Biochemist: The target is an SLH domain-containing protein from a Caldisericales bacterium: MTYLEAAKAKLNYPLTDNAFTLALTDRGLTASADYSNCSAFQLAYADTIMTLIHSPNVSEGGYSISMSERDNLLKLAQGIYEANGASSPMPKPTAKFVQRW

The starting antibody Fv, numbered sequentially along each chain: VH: EVQLQESGPSLVKPSQTLSLTCSVTGDSISSGSWSWIRKFPGNKLEYMGYISSLGVTVYHPSLKSRISITRDTSKNQYYLQLNSVTTEDTATYYCARLSDGYWGQGTSVTVSS VL: DIVLTQSPATLSVTPGDSVSLSCRASQSVDKHLHWYQQKSHESPRLLIKYATTLVSGIPSRFSGSGSGTDFTLSINSVETEDFGMYFCQQDKKNPITFGGGTKLEIK

Modelled complex:
Amino acid sequence: MTYLEAAKAKLNYPLTDNAFTLALTDRGLTASADYSNCSAFQLAYADTIMTLIHSPNVSEGGYSISMSERDNLLKLAQGIYEANGASSPMPKPTAKFVQRW
Amino acid sequence: EVQLQESGPSLVKPSQTLSLTCSVTGDSISSGSWSWIRKFPGNKLEYMGYISSLGVTVYHPSLKSRISITRDTSKNQYYLQLNSVTTEDTATYYCARLSDGYWGQGTSVTVSS
Amino acid sequence: DIVLTQSPATLSVTPGDSVSLSCRASQSVDKHLHWYQQKSHESPRLLIKYATTLVSGIPSRFSGSGSGTDFTLSINSVETEDFGMYFCQQDKKNPITFGGGTKLEIK
Repeated sequence: MTYLEAAKAKLNYPLTDNAFTLALTDRGLTASADYSNCSAFQLAYADTIMTLIHSPNVSEGGYSISMSERDNLLKLAQGIYEANGASSPMPKPTAKFVQRW
Repeated sequence: EVQLQESGPSLVKPSQTLSLTCSVTGDSISSGSWSWIRKFPGNKLEYMGYISSLGVTVYHPSLKSRISITRDTSKNQYYLQLNSVTTEDTATYYCARLSDGYWGQGTSVTVSS
Repeated sequence: DIVLTQSPATLSVTPGDSVSLSCRASQSVDKHLHWYQQKSHESPRLLIKYATTLVSGIPSRFSGSGSGTDFTLSINSVETEDFGMYFCQQDKKNPITFGGGTKLEIK
């Protein structure tokens, strides 16, 4: 099983092969190499989750993700980042909702 | 061809912050993962950390409290800051893209009064 | 942290000899073990990826074997340009770690 095949199997959502391949190569993996659940693969998988849940094109592709499913995927990605010693890429915070007046 | 070049001071005083720059040519740092590695006297290599294409940082646990890796994609540069240095931080510092084995030539940094 | 133990620390050989350098991991790294050469005053040079894959441009006298915890870098008929330090490196599990190195020197 290759890294590309493993990534597609774990994230059963309609990202393109190029999207999976970019996530893998950005983490230093060769997409056609033999799969191992290494730290780089786990981080690449978390990166694809973050791409998925922040992409408006998923809805337009005939696939929608519920708010609770999105929250679960975000928590999964955050857990993977923490387990591998990585900072979590967070969406930019909404403008601060502080009582200033 | 991808080339990496370290720059920064060769001498830093204890308790100060070591700041290094890696300048990259031949490829964009907005893809790939970009590392800092150091070699101590006695030929011991230590992986310090990296910054990914998404700006995600991964640090060696022993350095986490005092290391920072950042980047400026418009300059195609990434940076190392190491706070509160001691003489034990004296080393040759390398920037690298480990996945395909591209390394800078290294820069020698001495931490001394 | 995964500890990589390289042996021997120093290996003295005559050009033309064939040699094997050992790297042992404290836990399985599958095939996530890579080999580097570093000559004096040079940057490390990647020789072997994923335990066995020879990097483009590296001479075919270099080969790698092993998986899991025990790995070997072999040099068939050492040439004078091969003397220097050899390091193994794992990226199976963060943090990425290097071995202590083997010095290949002329007898």

Structural biologist: Every structure and binding outcome here is predicted, not measured.

Biochemist: Take heavy serine 31 to isoleucine with heavy serine 33 to glycine. In CDR-H1, Ser31 grazes target Asp26 and Ser33 hydrogen-bonds to its backbone. Is this mutant a poorer binder?

Structural biologist: Yes, it is predicted to be poorer. Ile31 only brushes the target, while Gly33 keeps the backbone bond but loses the hydroxyl's, a plausible cost.

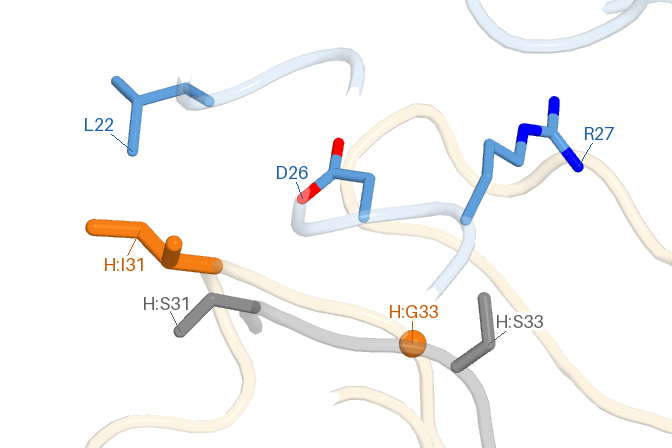
Heavy serine 31 to isoleucine and serine 33 to glycine near target Leu22, Asp26 and Arg27, with old side chains gray, new ones orange and target residues blue. Only one of the repeated predictions is pictured each time, with dashes for its possible hydrogen bonds; the description keeps to bonds found in a majority of the models.

Biochemist: Does binding rise with light lysine 92 to methionine? This CDR-L3 lysine hydrogen-bonds to target Ser36 and the Ser39 backbone, and lies against Cys38.

Structural biologist: Yes, predicted binding rises, making this the parent. Met92 loses only the Ser36 bond. An uncharged, hydrophobic side chain probably suits Cys38 better.

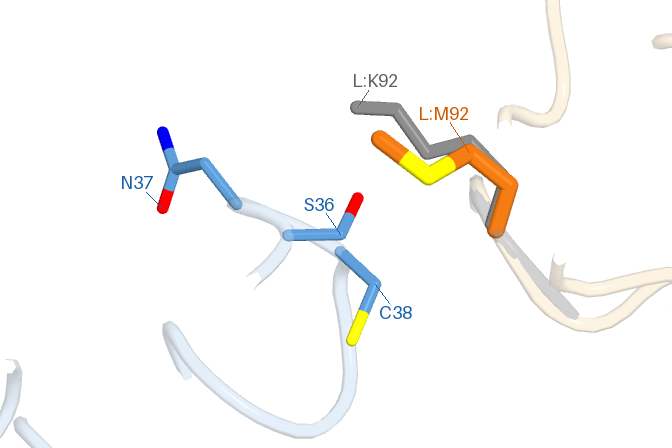
Light lysine 92 to methionine beside target Ser36 and Cys38.

Biochemist: Does heavy serine 33 to lysine with heavy serine 53 to lysine do anything? Both serines hydrogen-bond to target Asp26.

Structural biologist: Yes, it weakens modelled binding greatly. Those bonds vanish and no salt bridge forms. The lysines may be too long here.

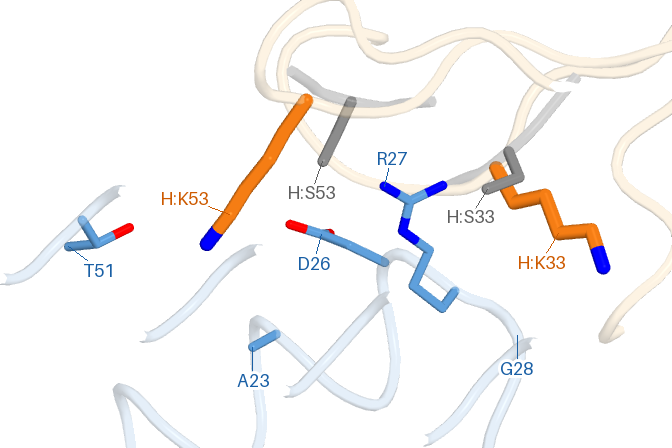
Heavy serines 33 and 53 to lysine around target Asp26 and Arg27.

Biochemist: Good or bad for binding: heavy valine 58 to serine with light histidine 32 to alanine? Val58 rests on target Ala86; His32 contacts target Tyr3 and Cys38.

Structural biologist: Very bad, by prediction. No reliable pose emerges, so lost packing is only a guess.

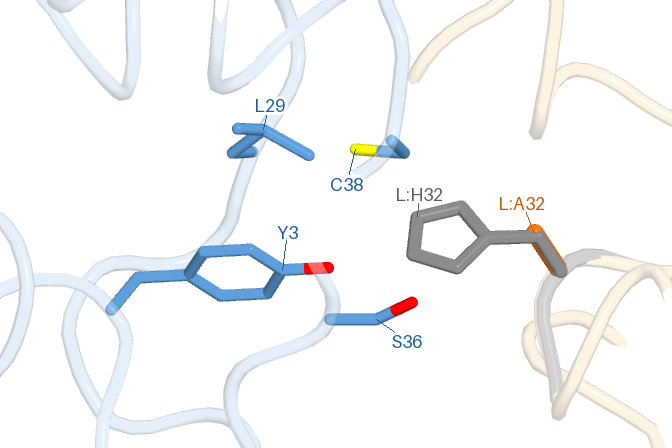
Light histidine 32 to alanine, overlaid on the parent's pose, near target Tyr3 and Cys38.

Biochemist: In CDR-H2, Ser53 bonds to target Asp26 and Gly55 has no steady contact. Is heavy serine 53 to alanine with heavy glycine 55 to aspartate a poorer binder?

Structural biologist: No, a better one in the model, and both replacements stay. Ala53 nestles against Asp26 without the bond, and Asp55 skims target Ser87. Neither contact explains the gain.

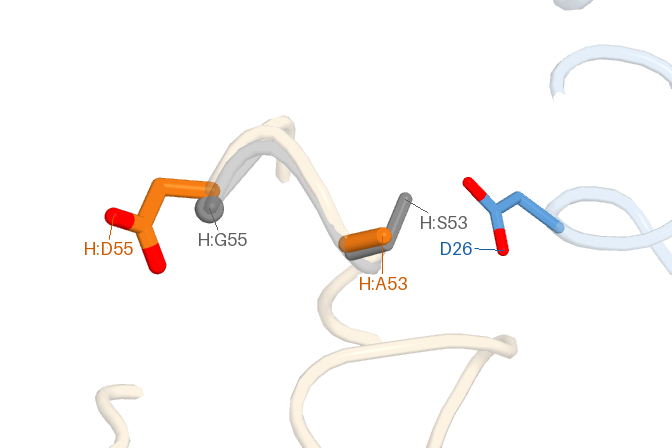
Heavy serine 53 to alanine and glycine 55 to aspartate, with target Asp26.

Biochemist: Does binding rise after heavy valine 56 to aspartate with light aspartate 91 to isoleucine? Val56 sits against target Arg27, Tyr81 and Pro89; Asp91 grazes target Cys38.

Structural biologist: No, computed binding falls. Asp56 forms a salt bridge with Arg27 but leaves Tyr81 and nears target Asp47, so repulsion and lost packing may outweigh it. Ile91 makes only glancing contact.

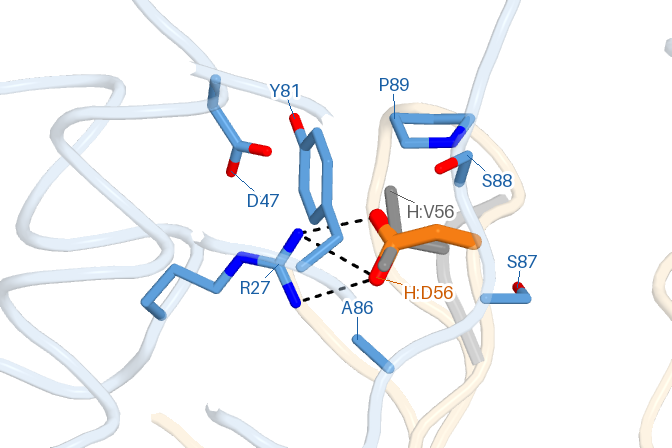
Heavy valine 56 to aspartate among target Arg27, Asp47, Tyr81 and Pro89.

Biochemist: Ala53 packs against target Asp26, and Met92 against target Cys38. Does heavy alanine 53 to histidine with light methionine 92 to asparagine have any effect?

Structural biologist: Yes, predicted binding weakens sharply. His53 gains a bond to Asp26, but Asn92 gives up Cys38, and light Asp30 loses its bond to target Ser36. That fits a hydrophobic preference at 92, though histidine may share the blame.

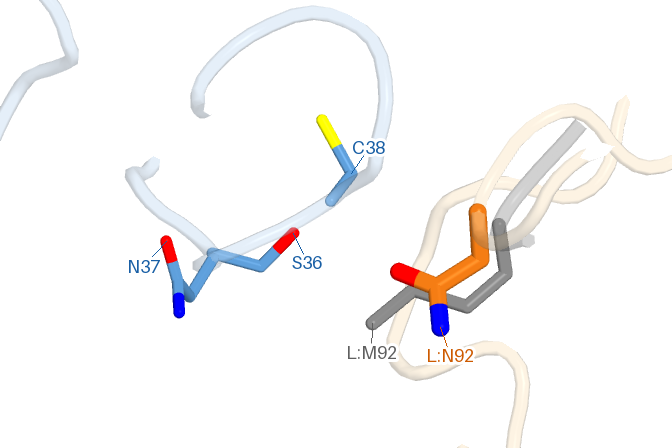
Light methionine 92 to asparagine near target Ser36 and Cys38.

Biochemist: Good or bad: heavy valine 58 to phenylalanine with heavy tyrosine 59 to methionine? Val58 meets target Ala86, and Tyr59 brushes target Gly85.

Structural biologist: Very bad, computationally. Met59 still brushes Gly85, but Phe58 shifts from Ala86 onto it, and heavy Ser33 loses a bond to target Asp26. The ring may displace the binder.

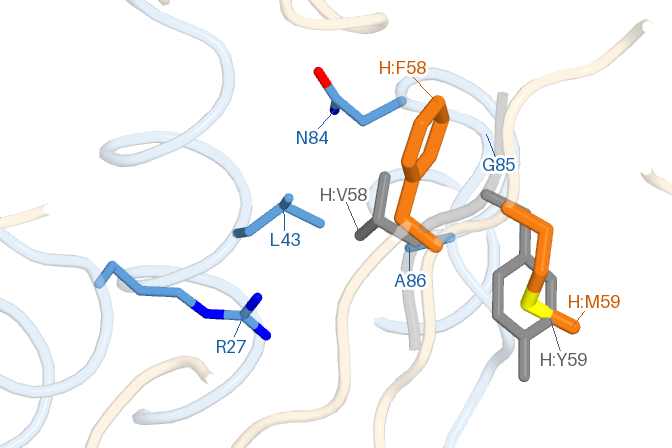
Heavy valine 58 to phenylalanine and tyrosine 59 to methionine beside target Gly85 and Ala86.

Biochemist: Is heavy serine 52 to valine a poorer binder? The serine hardly reaches target Arg27.

Structural biologist: Yes, far poorer in prediction. Val52 presses on Arg27, while heavy Ser33 and Ala53 lose contacts with target Asp26, and heavy Leu54 with target Asp47. Extra bulk seems to dislodge the neighbours.

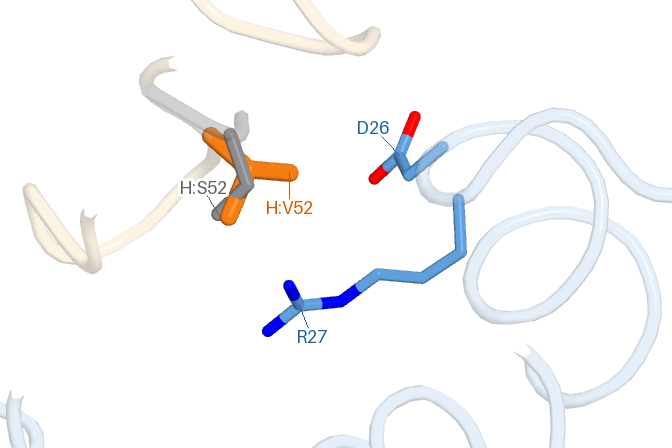
Heavy serine 52 to valine by target Asp26 and Arg27.

Biochemist: Does binding rise with heavy serine 33 to glycine plus heavy tyrosine 59 to aspartate? Ser33 bonds to target Asp26; Tyr59 skims target Gly85.

Structural biologist: No, it is expected to fall. Asp59 gains a backbone bond to Gly85, but Gly33 loses both bonds to Asp26, which probably matter more.

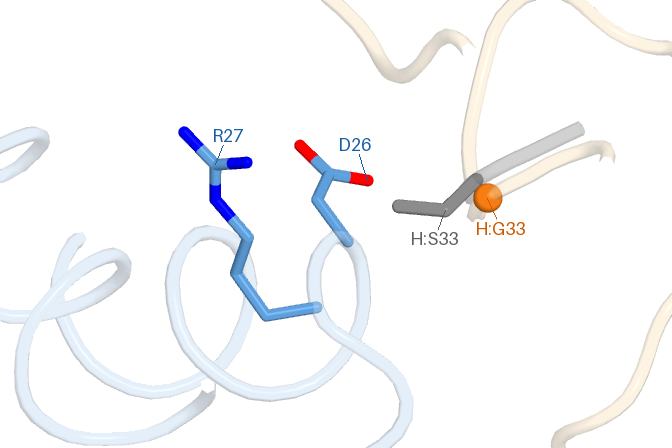
Heavy serine 33 to glycine near target Asp26 and Arg27.

Biochemist: Does heavy valine 58 to tyrosine with light histidine 32 to tryptophan change anything? Val58 touches target Ala86; His32 bonds to target Tyr3 and Ser36 and lies against Cys38.

Structural biologist: Yes, modelled binding weakens drastically, with no trustworthy pose. Either larger ring might crowd the interface.

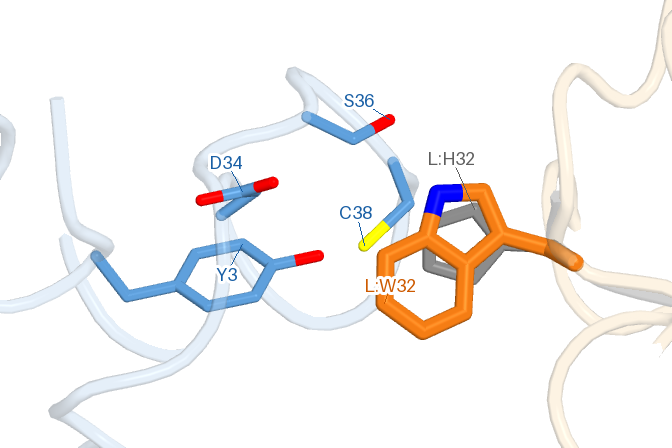
Light histidine 32 to tryptophan, overlaid on the parent's pose, near target Tyr3, Ser36 and Cys38.

Biochemist: Good or bad: heavy tyrosine 50 to phenylalanine with heavy valine 58 to asparagine? Tyr50 hydrogen-bonds to target Arg27, and Val58 leans on target Ala86.

Structural biologist: The prediction is very bad. Phe50 cannot make that bond. Asn58 keeps Ala86 and bonds to the backbone of target Asn84 and Gly85, perhaps without repaying the cost of burying a polar group.

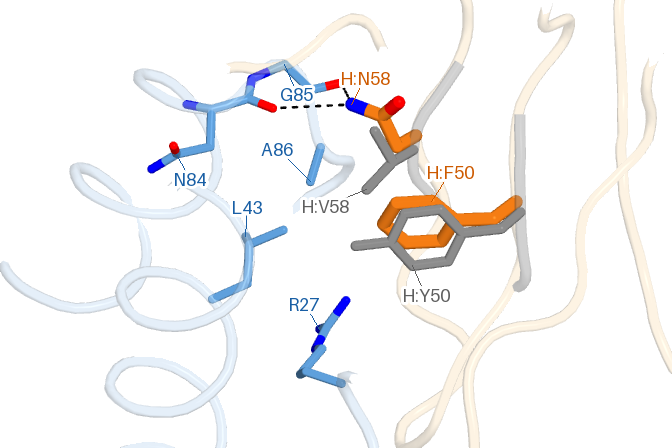
Heavy tyrosine 50 to phenylalanine and valine 58 to asparagine near target Arg27, Asn84, Gly85 and Ala86.

Biochemist: Is heavy glycine 32 to aspartate with light tyrosine 50 to tryptophan a poorer binder? Gly32's backbone bonds to target Asp26; Tyr50, in CDR-L2, grazes target Gly28 and Leu29.

Structural biologist: No, it is predicted to be better and becomes the parent. Asp32 keeps the backbone bond and Trp50 just brushes Gly28, leaving the gain unexplained.

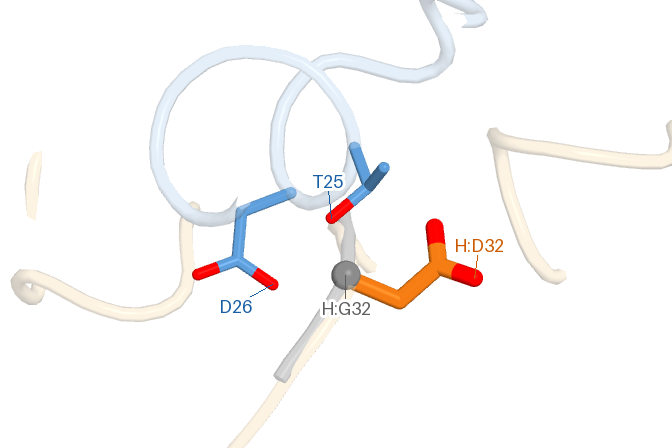
Heavy glycine 32 to aspartate beside target Thr25 and Asp26.

Biochemist: Does binding rise after heavy aspartate 32 to glycine with heavy serine 52 to tyrosine? Asp32's backbone holds target Asp26, and Ser52 skims target Arg27.

Structural biologist: No, computed binding plunges. Gly32 retains the bond. Tyr52 reaches Asp26, Arg27 and target Asp47, but heavy Ala53 and Leu54 lose their packing. As with valine, crowding seems likely, though the reversion may contribute.

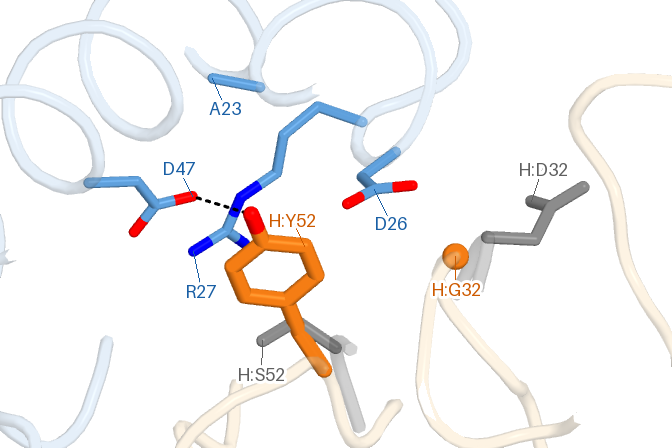
Heavy aspartate 32 to glycine and serine 52 to tyrosine near target Asp26, Arg27 and Asp47.

Biochemist: Does heavy serine 33 to aspartate do anything? The serine bonds to the target's Asp26 backbone.

Structural biologist: Yes, it weakens predicted binding. Asp33 forms a salt bridge with target Arg27 and a backbone bond to Asp26, but heavy Asp32 now sits near Asp26. Clustered negative charge may be the cost.

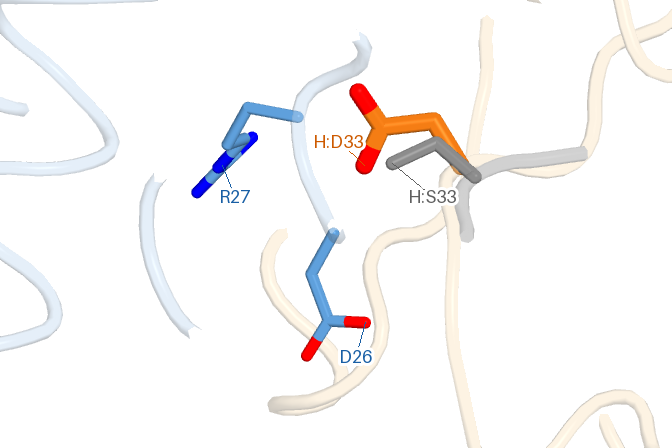
Heavy serine 33 to aspartate beside target Asp26 and Arg27.

Biochemist: Which design is best overall?

Structural biologist: The one carrying heavy Asp32, Ala53 and Asp55 with light Trp50 and Met92. It is predicted to bind far better than the start, with a confident interface: VH: EVQLQESGPSLVKPSQTLSLTCSVTGDSISSDSWSWIRKFPGNKLEYMGYISALDVTVYHPSLKSRISITRDTSKNQYYLQLNSVTTEDTATYYCARLSDGYWGQGTSVTVSS VL: DIVLTQSPATLSVTPGDSVSLSCRASQSVDKHLHWYQQKSHESPRLLIKWATTLVSGIPSRFSGSGSGTDFTLSINSVETEDFGMYFCQQDMKNPITFGGGTKLEIK

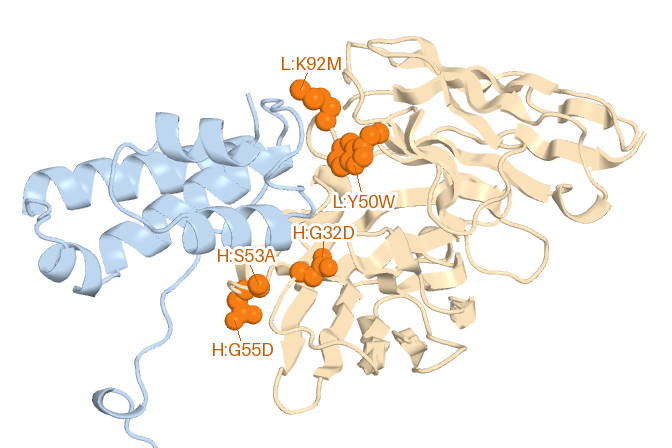
The final complex, with the target pale blue, the binder pale orange and changed side chains as orange spheres.

Biochemist: What does this target want?

Structural biologist: Around target Asp26, the predictions favor a backbone bond from heavy 32, serine at heavy 33, and small residues at heavy 52 and 53. They favor valines at heavy 56 and 58 against target Tyr81, Pro89 and Ala86, although those were only replaced in pairs. At target Ser36 and Cys38, they favor histidine at light 32 and hydrophobic methionine at light 92.

Heavy Leu54 against target Asp47, and hydrogen bonds from heavy Thr57, light Asp30 and light Asn94 to target Ser87, Ser36 and Ser39 respectively, also carry the modelled interface but are untested. The predictions discourage bulk at heavy 52 or 58, and salt bridges to target Arg27 that bring like charges together.